Scientist: Let's begin with the starting design and how it sits. The target is 7,8-dihydroneopterin aldolase from the Bacteroidota/Chlorobiota group, and the binder is a 69-residue minibinder.
Target sequence: MDKLTLKGLRFHAPHGYYEEERIEGNDFEVDLVFYADLSEAGRSDDLSQTIDYQKAETAVKNIMEGTSVKLIETLTLRIGEQVFETFPNLQKLEVSVRKMEPPIETKAEYSEVQMTWTR
Starting binder sequence: QLTPEDRRVFAAQERMRLRMLSEGFSPEHTADYIGRKRRKYLARKAAALAASGGMSPSEVAAAKAKRRR

A model of the two together, with the target as the first chain:
Amino acid sequence: MDKLTLKGLRFHAPHGYYEEERIEGNDFEVDLVFYADLSEAGRSDDLSQTIDYQKAETAVKNIMEGTSVKLIETLTLRIGEQVFETFPNLQKLEVSVRKMEPPIETKAEYSEVQMTWTR
Amino acid sequence: QLTPEDRRVFAAQERMRLRMLSEGFSPEHTADYIGRKRRKYLARKAAALAASGGMSPSEVAAAKAKRRR
């Protein structure tokens, strides 16, 4: 099964466990991986035959720039539910949300939650 | 030159610093984390200023409100 990936959608947004970090906000990255047969789009060179990932990007943006939440699990779940509903014929979607440079004792590049939707 | 938003953000960063220390984070890691957050805030502010042609966020909002009328 072929896949189309939007990798590294970047946001600065007011999500975080501590109130102090929600005031300033944190940096996030979002990945979407759409699993579909892409061969017809490739043969026809026709945009209408592929996944309209601009719709998905809009849904991600609305959630990431919307109501402040504490957990990246919440963001990941909401993004996946909204995007998967947007593409009712899509058989599989993977969503990853990374919180960059989280406030933990060990210096880390990010913490990441990945969730999968299948029909 | 510190704006009201700068003061709010810097105060939140100081509260976060104290929160991290109270939870047992090392002073060195805490200082590094807060320093990076401050530098990122200043970088975002500088980028926003350049994109607005030098207008502050409040000036941009006021200009957009006038255009919608």
């Amino acid at each position: 099964m072929d896949k189309l990936t939007l990798k590294g959608l970047r946001f600065h947004a007011p999500h975080g466990y501590y109130e102090e970090e929600r005031i300033e906000g944190n940096d996030f990255e979002v990945d979407l991986v759409f699993y579909a047969d892409l061969s017809e789009a490739g043969r026809s060179d026709d945009l209408s035959q592929t996944i309209d990932y601009q719709k998905a990007e809009t849904a991600v943006k609305n959630i990431m720039e919307g109501t402040s939440v504490k957990l990246i699990e919440t963001l990941t779940l909401r993004i996946g539910e909204q995007v998967f509903e947007t593409f009712p014929n899509l058989q599989k979607l993977e969503v990853s949300v990374r919180k960059m440079e989280p406030p933990i004792e060990t210096k880390a590049e990010y913490s990441e939650v990945q969730m999968t939707w299948t029909r | 030159q510190l704006t009201p938003e700068d003061r709010r953000v810097f105060a939140a960063q100081e509260r976060m610093r104290l929160r991290m220390l109270s939870e047992g984070f090392s002073p060195e890691h805490t200082a590094d984390y807060i320093g990076r957050k401050r530098r990122k805030y200043l970088a975002r502010k500088a980028a926003a200023l350049a994109a607005s042609g030098g207008m502050s966020p409040s000036e941009v909002a006021a200009a957009k409100a006038k255009r919608r009328r």

Colleague: Everything we say here about binding comes from computed structures, not from measurements. In the model, the binder uses two helices and the loop between them. Helix 1 lies along the target's Y18, E20, I23 and E24. The loop puts binder F25 against the target's P103, I104 and E105. Helix 2 runs from the target's K107 past E101 to D27 and H12. So the surface is largely acidic, with greasy spots at Y18, I23 and the P102–I104 stretch. This starting design is our first baseline.

Scientist: The first variant carries two substitutions, R19Y in helix 1 and D32L in helix 2. Is there any binding penalty from the pair?

Colleague: Yes, a predicted penalty, so the baseline stays. Binder R19 lies against the target's Y18 and forms a salt bridge with E20, while binder D32 pairs with the target's K107. Neither tyrosine nor leucine carries a charge to keep those pairings, which may be the reason. The new side chains aren't placed reliably, and the two effects can't be separated.

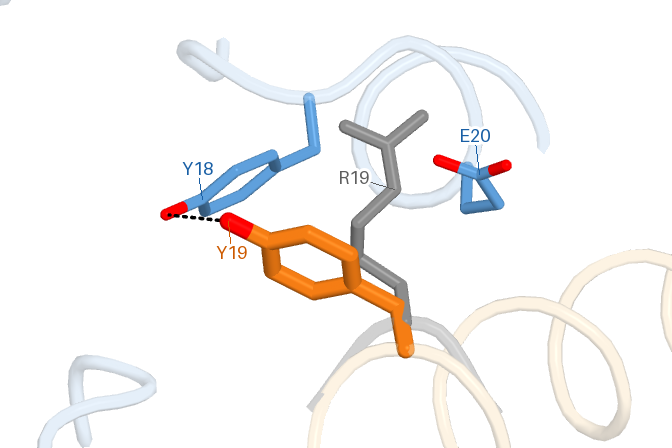
Close-up of R19Y, with the old side chain in gray, the new one in orange and the target's Y18 and E20 in blue. Dashes in these pictures mark polar contacts in a single prediction; the description keeps to bonds found in a majority of the models.

Scientist: Next is R8D, near the start of helix 1. Does binding rise?

Colleague: No, it's predicted to stay flat, and the baseline is unchanged. Binder R8 rests against the target's I23, and D8 hardly reaches it. Losing that contact costs little in the model, so position 8 looks like a minor contributor.

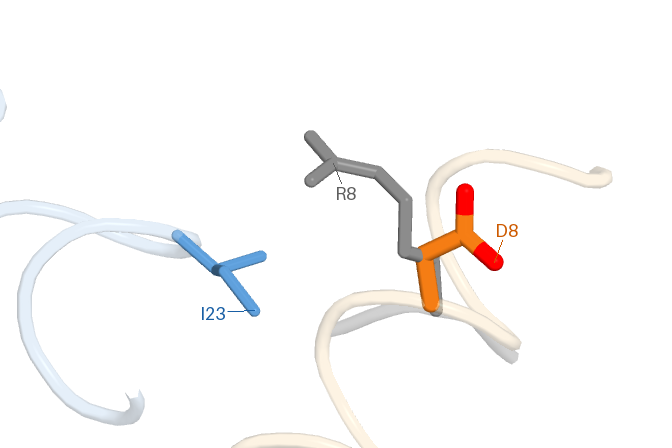
Close-up of R8D beside the target's I23.

Scientist: Now a variant with Q13K in helix 1 and K40I in helix 2. Does it weaken or strengthen the association with the target?

Colleague: It weakens it, by prediction, so neither substitution is kept. K13 gains a salt bridge with the target's E24, where Q13 had a hydrogen bond. But I40 loses the salt bridges K40 made with the target's D27 and E101, and binder R44 shifts its own from E24 to D27. An uncharged side chain facing two acids is a plausible cause, though the pair was modelled together.

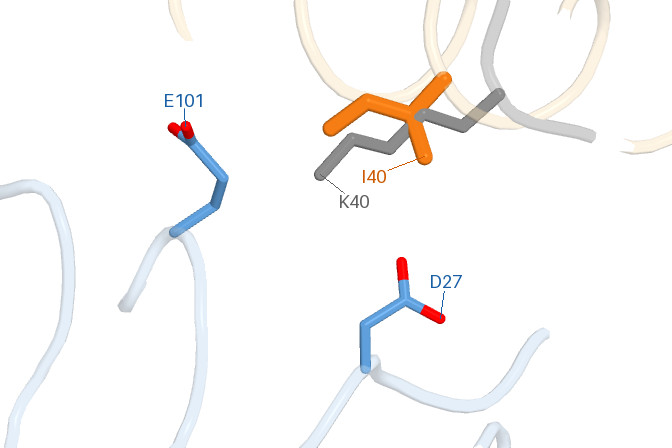
Close-up of K40I near the target's D27 and E101.

Scientist: What verdict would you give H29F, at the start of helix 2?

Colleague: Neutral; predicted binding is flat, and the baseline stays. H29 has a hydrogen bond to the backbone of the target's I104 and touches E105 and K107. F29 gives up that bond but spreads over P103, I104, E105 and K107. Meanwhile binder F25 loses its contact with I104 and E105. The gain and the loss may roughly cancel.

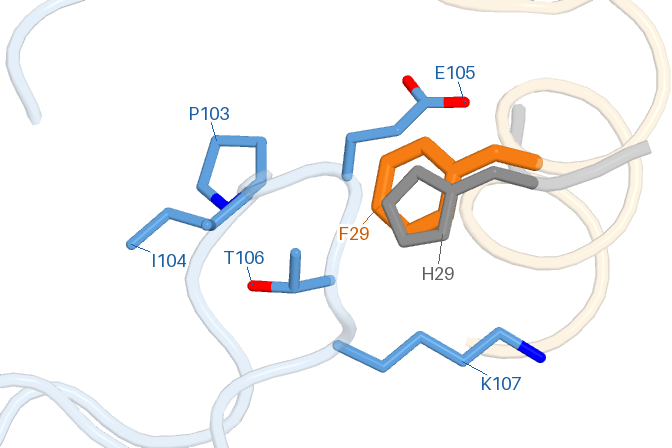
Close-up of H29F with the target's P103, I104, E105, T106 and K107.

Scientist: And A31S, also in helix 2: any binding penalty?

Colleague: None, and no bonus either, in the predictions. Neither A31 nor S31 makes a lasting contact with the target, so a small polar swap there has little to act on. The baseline is unchanged.

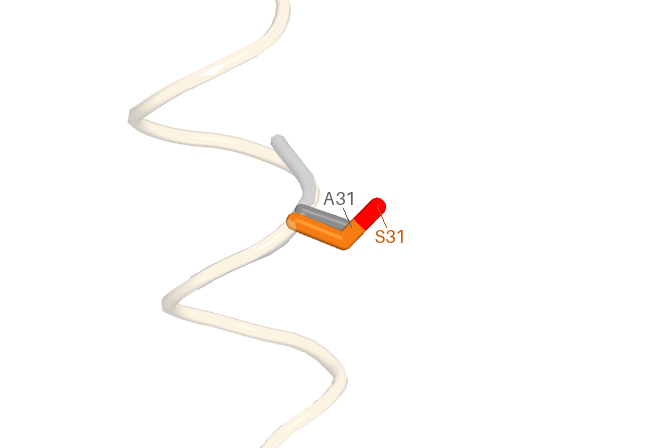
Close-up of A31S, where no target residue is close enough to be drawn.

Scientist: The next variant takes H29F again, this time together with K37R in helix 2. Does binding rise?

Colleague: Yes, it's predicted to rise, and both substitutions enter the baseline. F29 makes the same broad contact as before. R37 keeps K37's hydrogen bonds to the target's N26 and to the backbone of G25, and adds a salt bridge with E24. Since H29F alone came out flat, the arginine probably matters, but K37R wasn't modelled by itself. Some contacts shift too: binder Y33 now reaches P102 and the backbone of E101, while M16 and E23 let go of Y18.

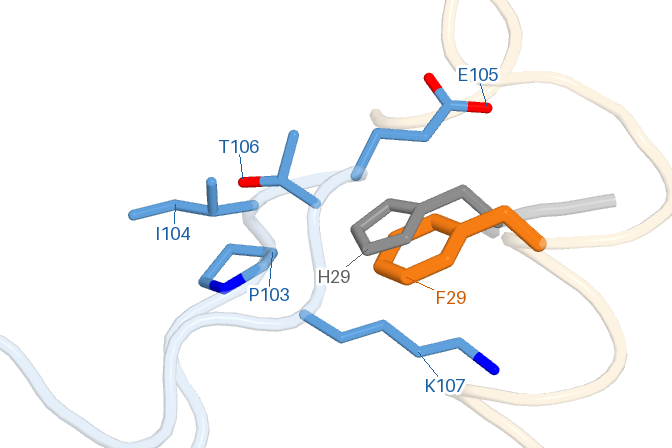
Close-up of H29F, from the variant with K37R, by the target's P103, I104, E105, T106 and K107.

Scientist: From that new baseline, take R37H. Does it weaken or strengthen the association?

Colleague: It weakens it, by prediction, and R37 stays. H37 still touches the target's E24 but loses the salt bridge and the hydrogen bonds to N26 and the G25 backbone. Histidine is shorter and mostly uncharged at neutral pH, so it is a poorer match for this acidic spot. Binder M16 and E23 regain Y18, without making up the difference.

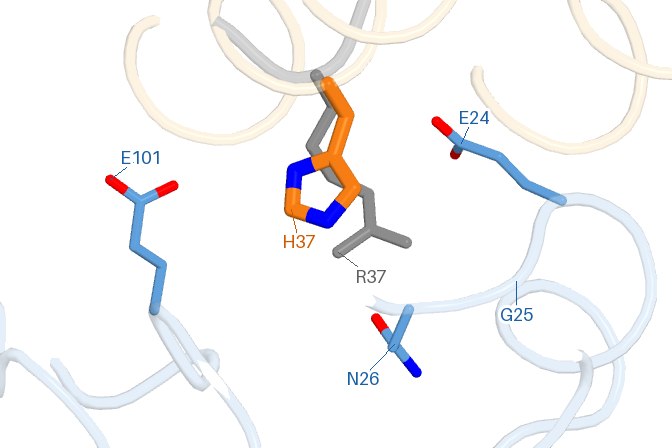
Close-up of R37H around the target's E24, G25, N26 and E101.

Scientist: Two more in helix 2, Y33A and K40R together. What's the verdict?

Colleague: Unfavourable; predicted binding goes down by a large margin, and the baseline stays. Y33 lies against the target's P102 and P103 and hydrogen-bonds to the backbone of E101, and alanine is too small to replace that ring. K40R keeps the positive charge, so the tyrosine is the likelier culprit. Still, neither new side chain is placed reliably, and this variant can't divide the blame.

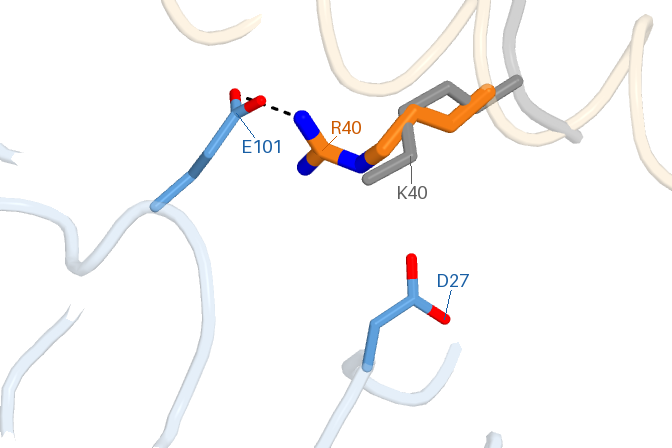
Close-up of K40R, from the variant with Y33A, near the target's D27 and E101.

Scientist: In the loop, F25W. Any binding penalty?

Colleague: Yes, a predicted penalty, and F25 is kept. W25 touches the same target residues as F25, P103 and E105. The losses are nearby: binder S26 drops a hydrogen bond to E105, Y33 drops the one to the E101 backbone, and A12 leaves E20. The bulkier ring may be disturbing its neighbours.

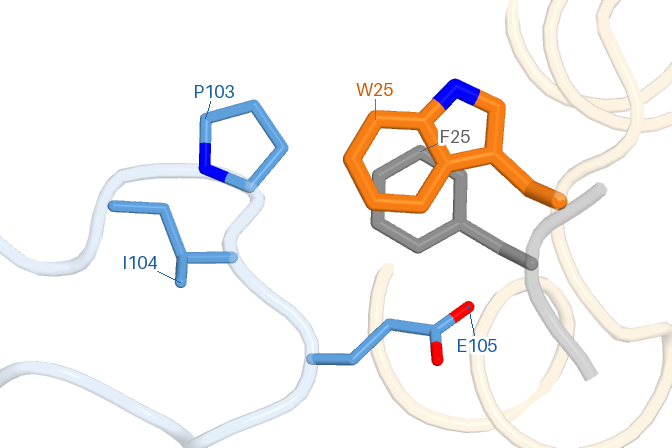
Close-up of F25W with the target's P103, I104 and E105.

Scientist: Back to helix 1, with V9R. Does binding rise?

Colleague: No, it's predicted to fall, so V9 stays. V9 sits against the target's E24. R9 instead hydrogen-bonds to the backbone of E24, with no salt bridge to its acid. Trading a compact greasy side chain for a long charged one apparently doesn't pay here, even beside an acidic residue.

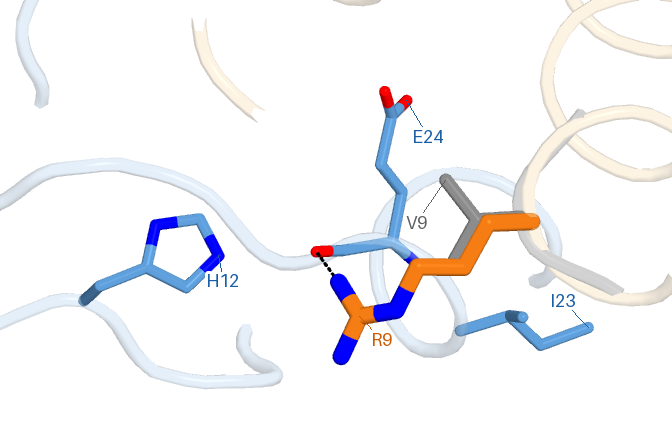
Close-up of V9R near the target's H12, I23 and E24.

Scientist: Then K40N with Y41P, neighbours in helix 2. Weaker or stronger?

Colleague: Much weaker, by prediction, and the baseline stays. K40 bridges the target's D27 and E101, and asparagine has no charge to do so. Y41 only grazes E24, so its lost contact explains little, but proline tends to break a helix. Either could be responsible, and neither new residue is placed reliably.

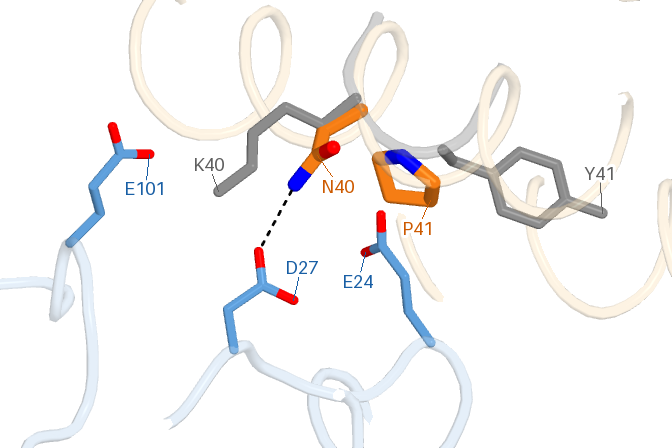
Close-up of K40N and Y41P near the target's E24, D27 and E101.

Scientist: Position 9 again, now V9I. What verdict?

Colleague: Favourable; predicted binding goes up, and I9 joins the baseline. V9 touches only the target's E24, while I9 also reaches I23. The slightly larger greasy side chain suits that greasy neighbour. Binder R15 also picks up salt bridges with the target's E19 and E20, which may contribute.

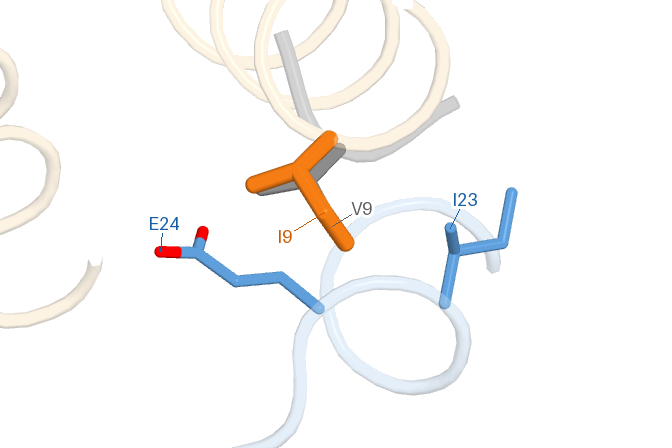
Close-up of V9I with the target's I23 and E24.

Scientist: On top of that, R19E in helix 1. Any binding penalty?

Colleague: None; it's a predicted bonus, and binder E19 is carried forward. That is surprising, because R19's salt bridge with the target's E20 disappears and an acid now sits in an acidic area. E19 keeps the contact with Y18. Binder Q13 turns from E24 to E20, and M16 returns to Y18, while R8 and A12 leave I23. These contacts don't clearly explain the gain.

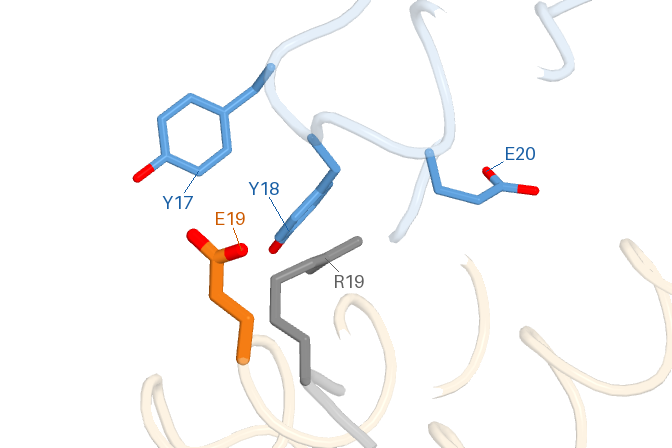
Close-up of R19E near the target's Y17, Y18 and E20.

Scientist: Position 37 once more, with R37V. Does binding rise?

Colleague: No, it's predicted to fall sharply, so R37 stays. In the current baseline, R37 bridges the target's E20 and hydrogen-bonds to N26 and the G25 backbone. V37 only brushes E20 and can't replace the charge or the hydrogen bonds. Binder K40 also loses its salt bridge with D27.

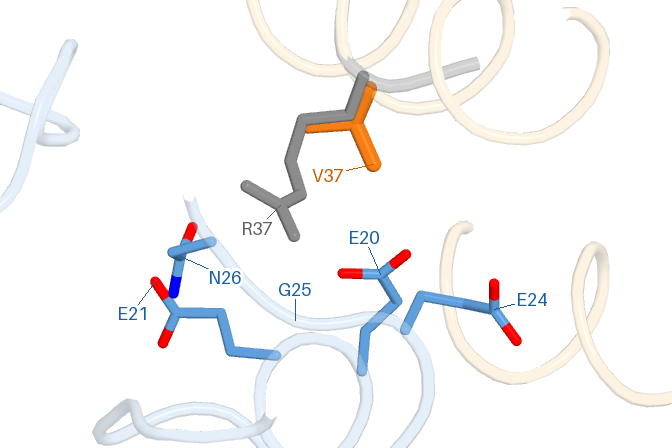
Close-up of R37V with the target's E20, E21, E24, G25 and N26.

Scientist: F29L, in helix 2: does it weaken or strengthen the association?

Colleague: It weakens it, by prediction, and F29 is kept. F29 covers the target's P103, I104, E105 and K107, while L29 touches only E105. The smaller side chain, with no flat ring, seems to cover too little. Binder M16 and F25 pick up P103 and I104, but that isn't enough.

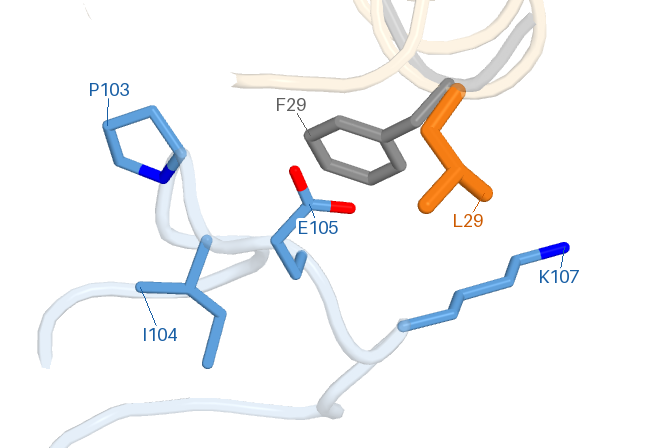
Close-up of F29L by the target's P103, I104, E105 and K107.

Scientist: What verdict for S56T, in a loop beyond helix 2?

Colleague: Neutral; predicted binding is flat, and the baseline stays. Neither serine nor threonine there has a lasting contact with the target, so one extra methyl group changes little.

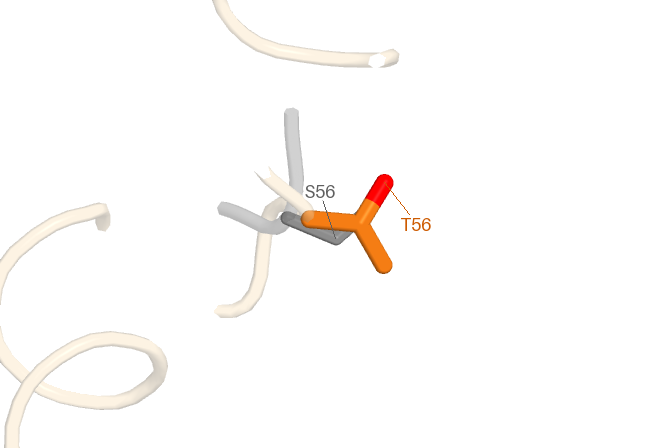
Close-up of S56T, the old binder laid onto the new pose, with no target residue close enough to be drawn.

Scientist: And Y33H, on its own. Any binding penalty?

Colleague: Yes, a large predicted one, so Y33 stays. H33 still touches the target's P103 but loses P102 and the hydrogen bond to the E101 backbone. Its smaller ring probably can't span the same stretch. New salt bridges from binder R36 to E101 and R37 to E24 don't rescue it.

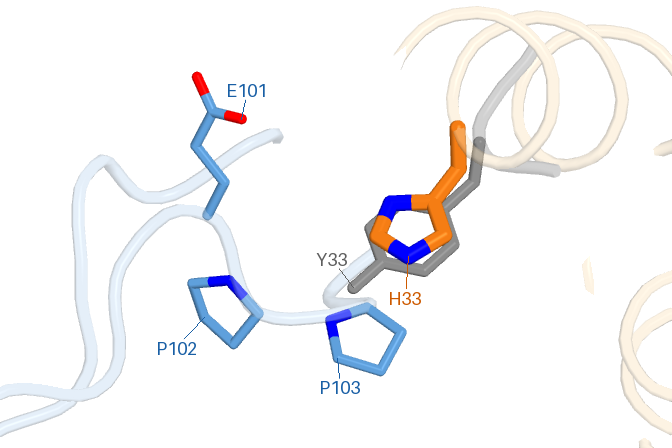
Close-up of Y33H by the target's E101, P102 and P103.

Scientist: So which design stands as the best overall?

Colleague: The baseline as it was after R19E. It carries V9I, R19E, H29F and K37R, and is predicted to bind far better than the starting design.
Final binder sequence: QLTPEDRRIFAAQERMRLEMLSEGFSPEFTADYIGRRRRKYLARKAAALAASGGMSPSEVAAAKAKRRR

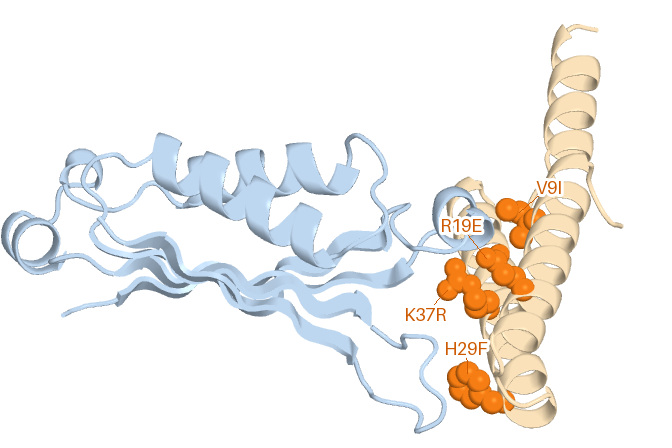
The whole final complex, target in pale blue and binder in pale orange, with the side chains that differ from the start as orange spheres.

Scientist: What does this target want from a binder, then?

Colleague: The predictions favor a positive charge on helix 2 facing the acidic patch. At position 37, arginine is the best supported, with histidine worse and valine far worse. Lysine at 40 looks worth keeping, though it was only ever changed alongside something else.

Along the target's E101–K107 stretch, they favor aromatic rings of a fitting size: tyrosine at 33, and phenylalanine at 25 and 29. Tryptophan at 25, leucine at 29 and histidine at 33 all lose out.

In helix 1, position 9 wants a greasy side chain that reaches I23, so isoleucine over valine, and not arginine. Position 19 favors glutamate over arginine, for reasons the contacts leave open, so "put a positive charge near every acid" is too simple a rule. Positions 8, 31 and 56 tolerated the one change each was given. I'd also avoid proline within helix 2, with the caution that Y41P was only modelled together with K40N.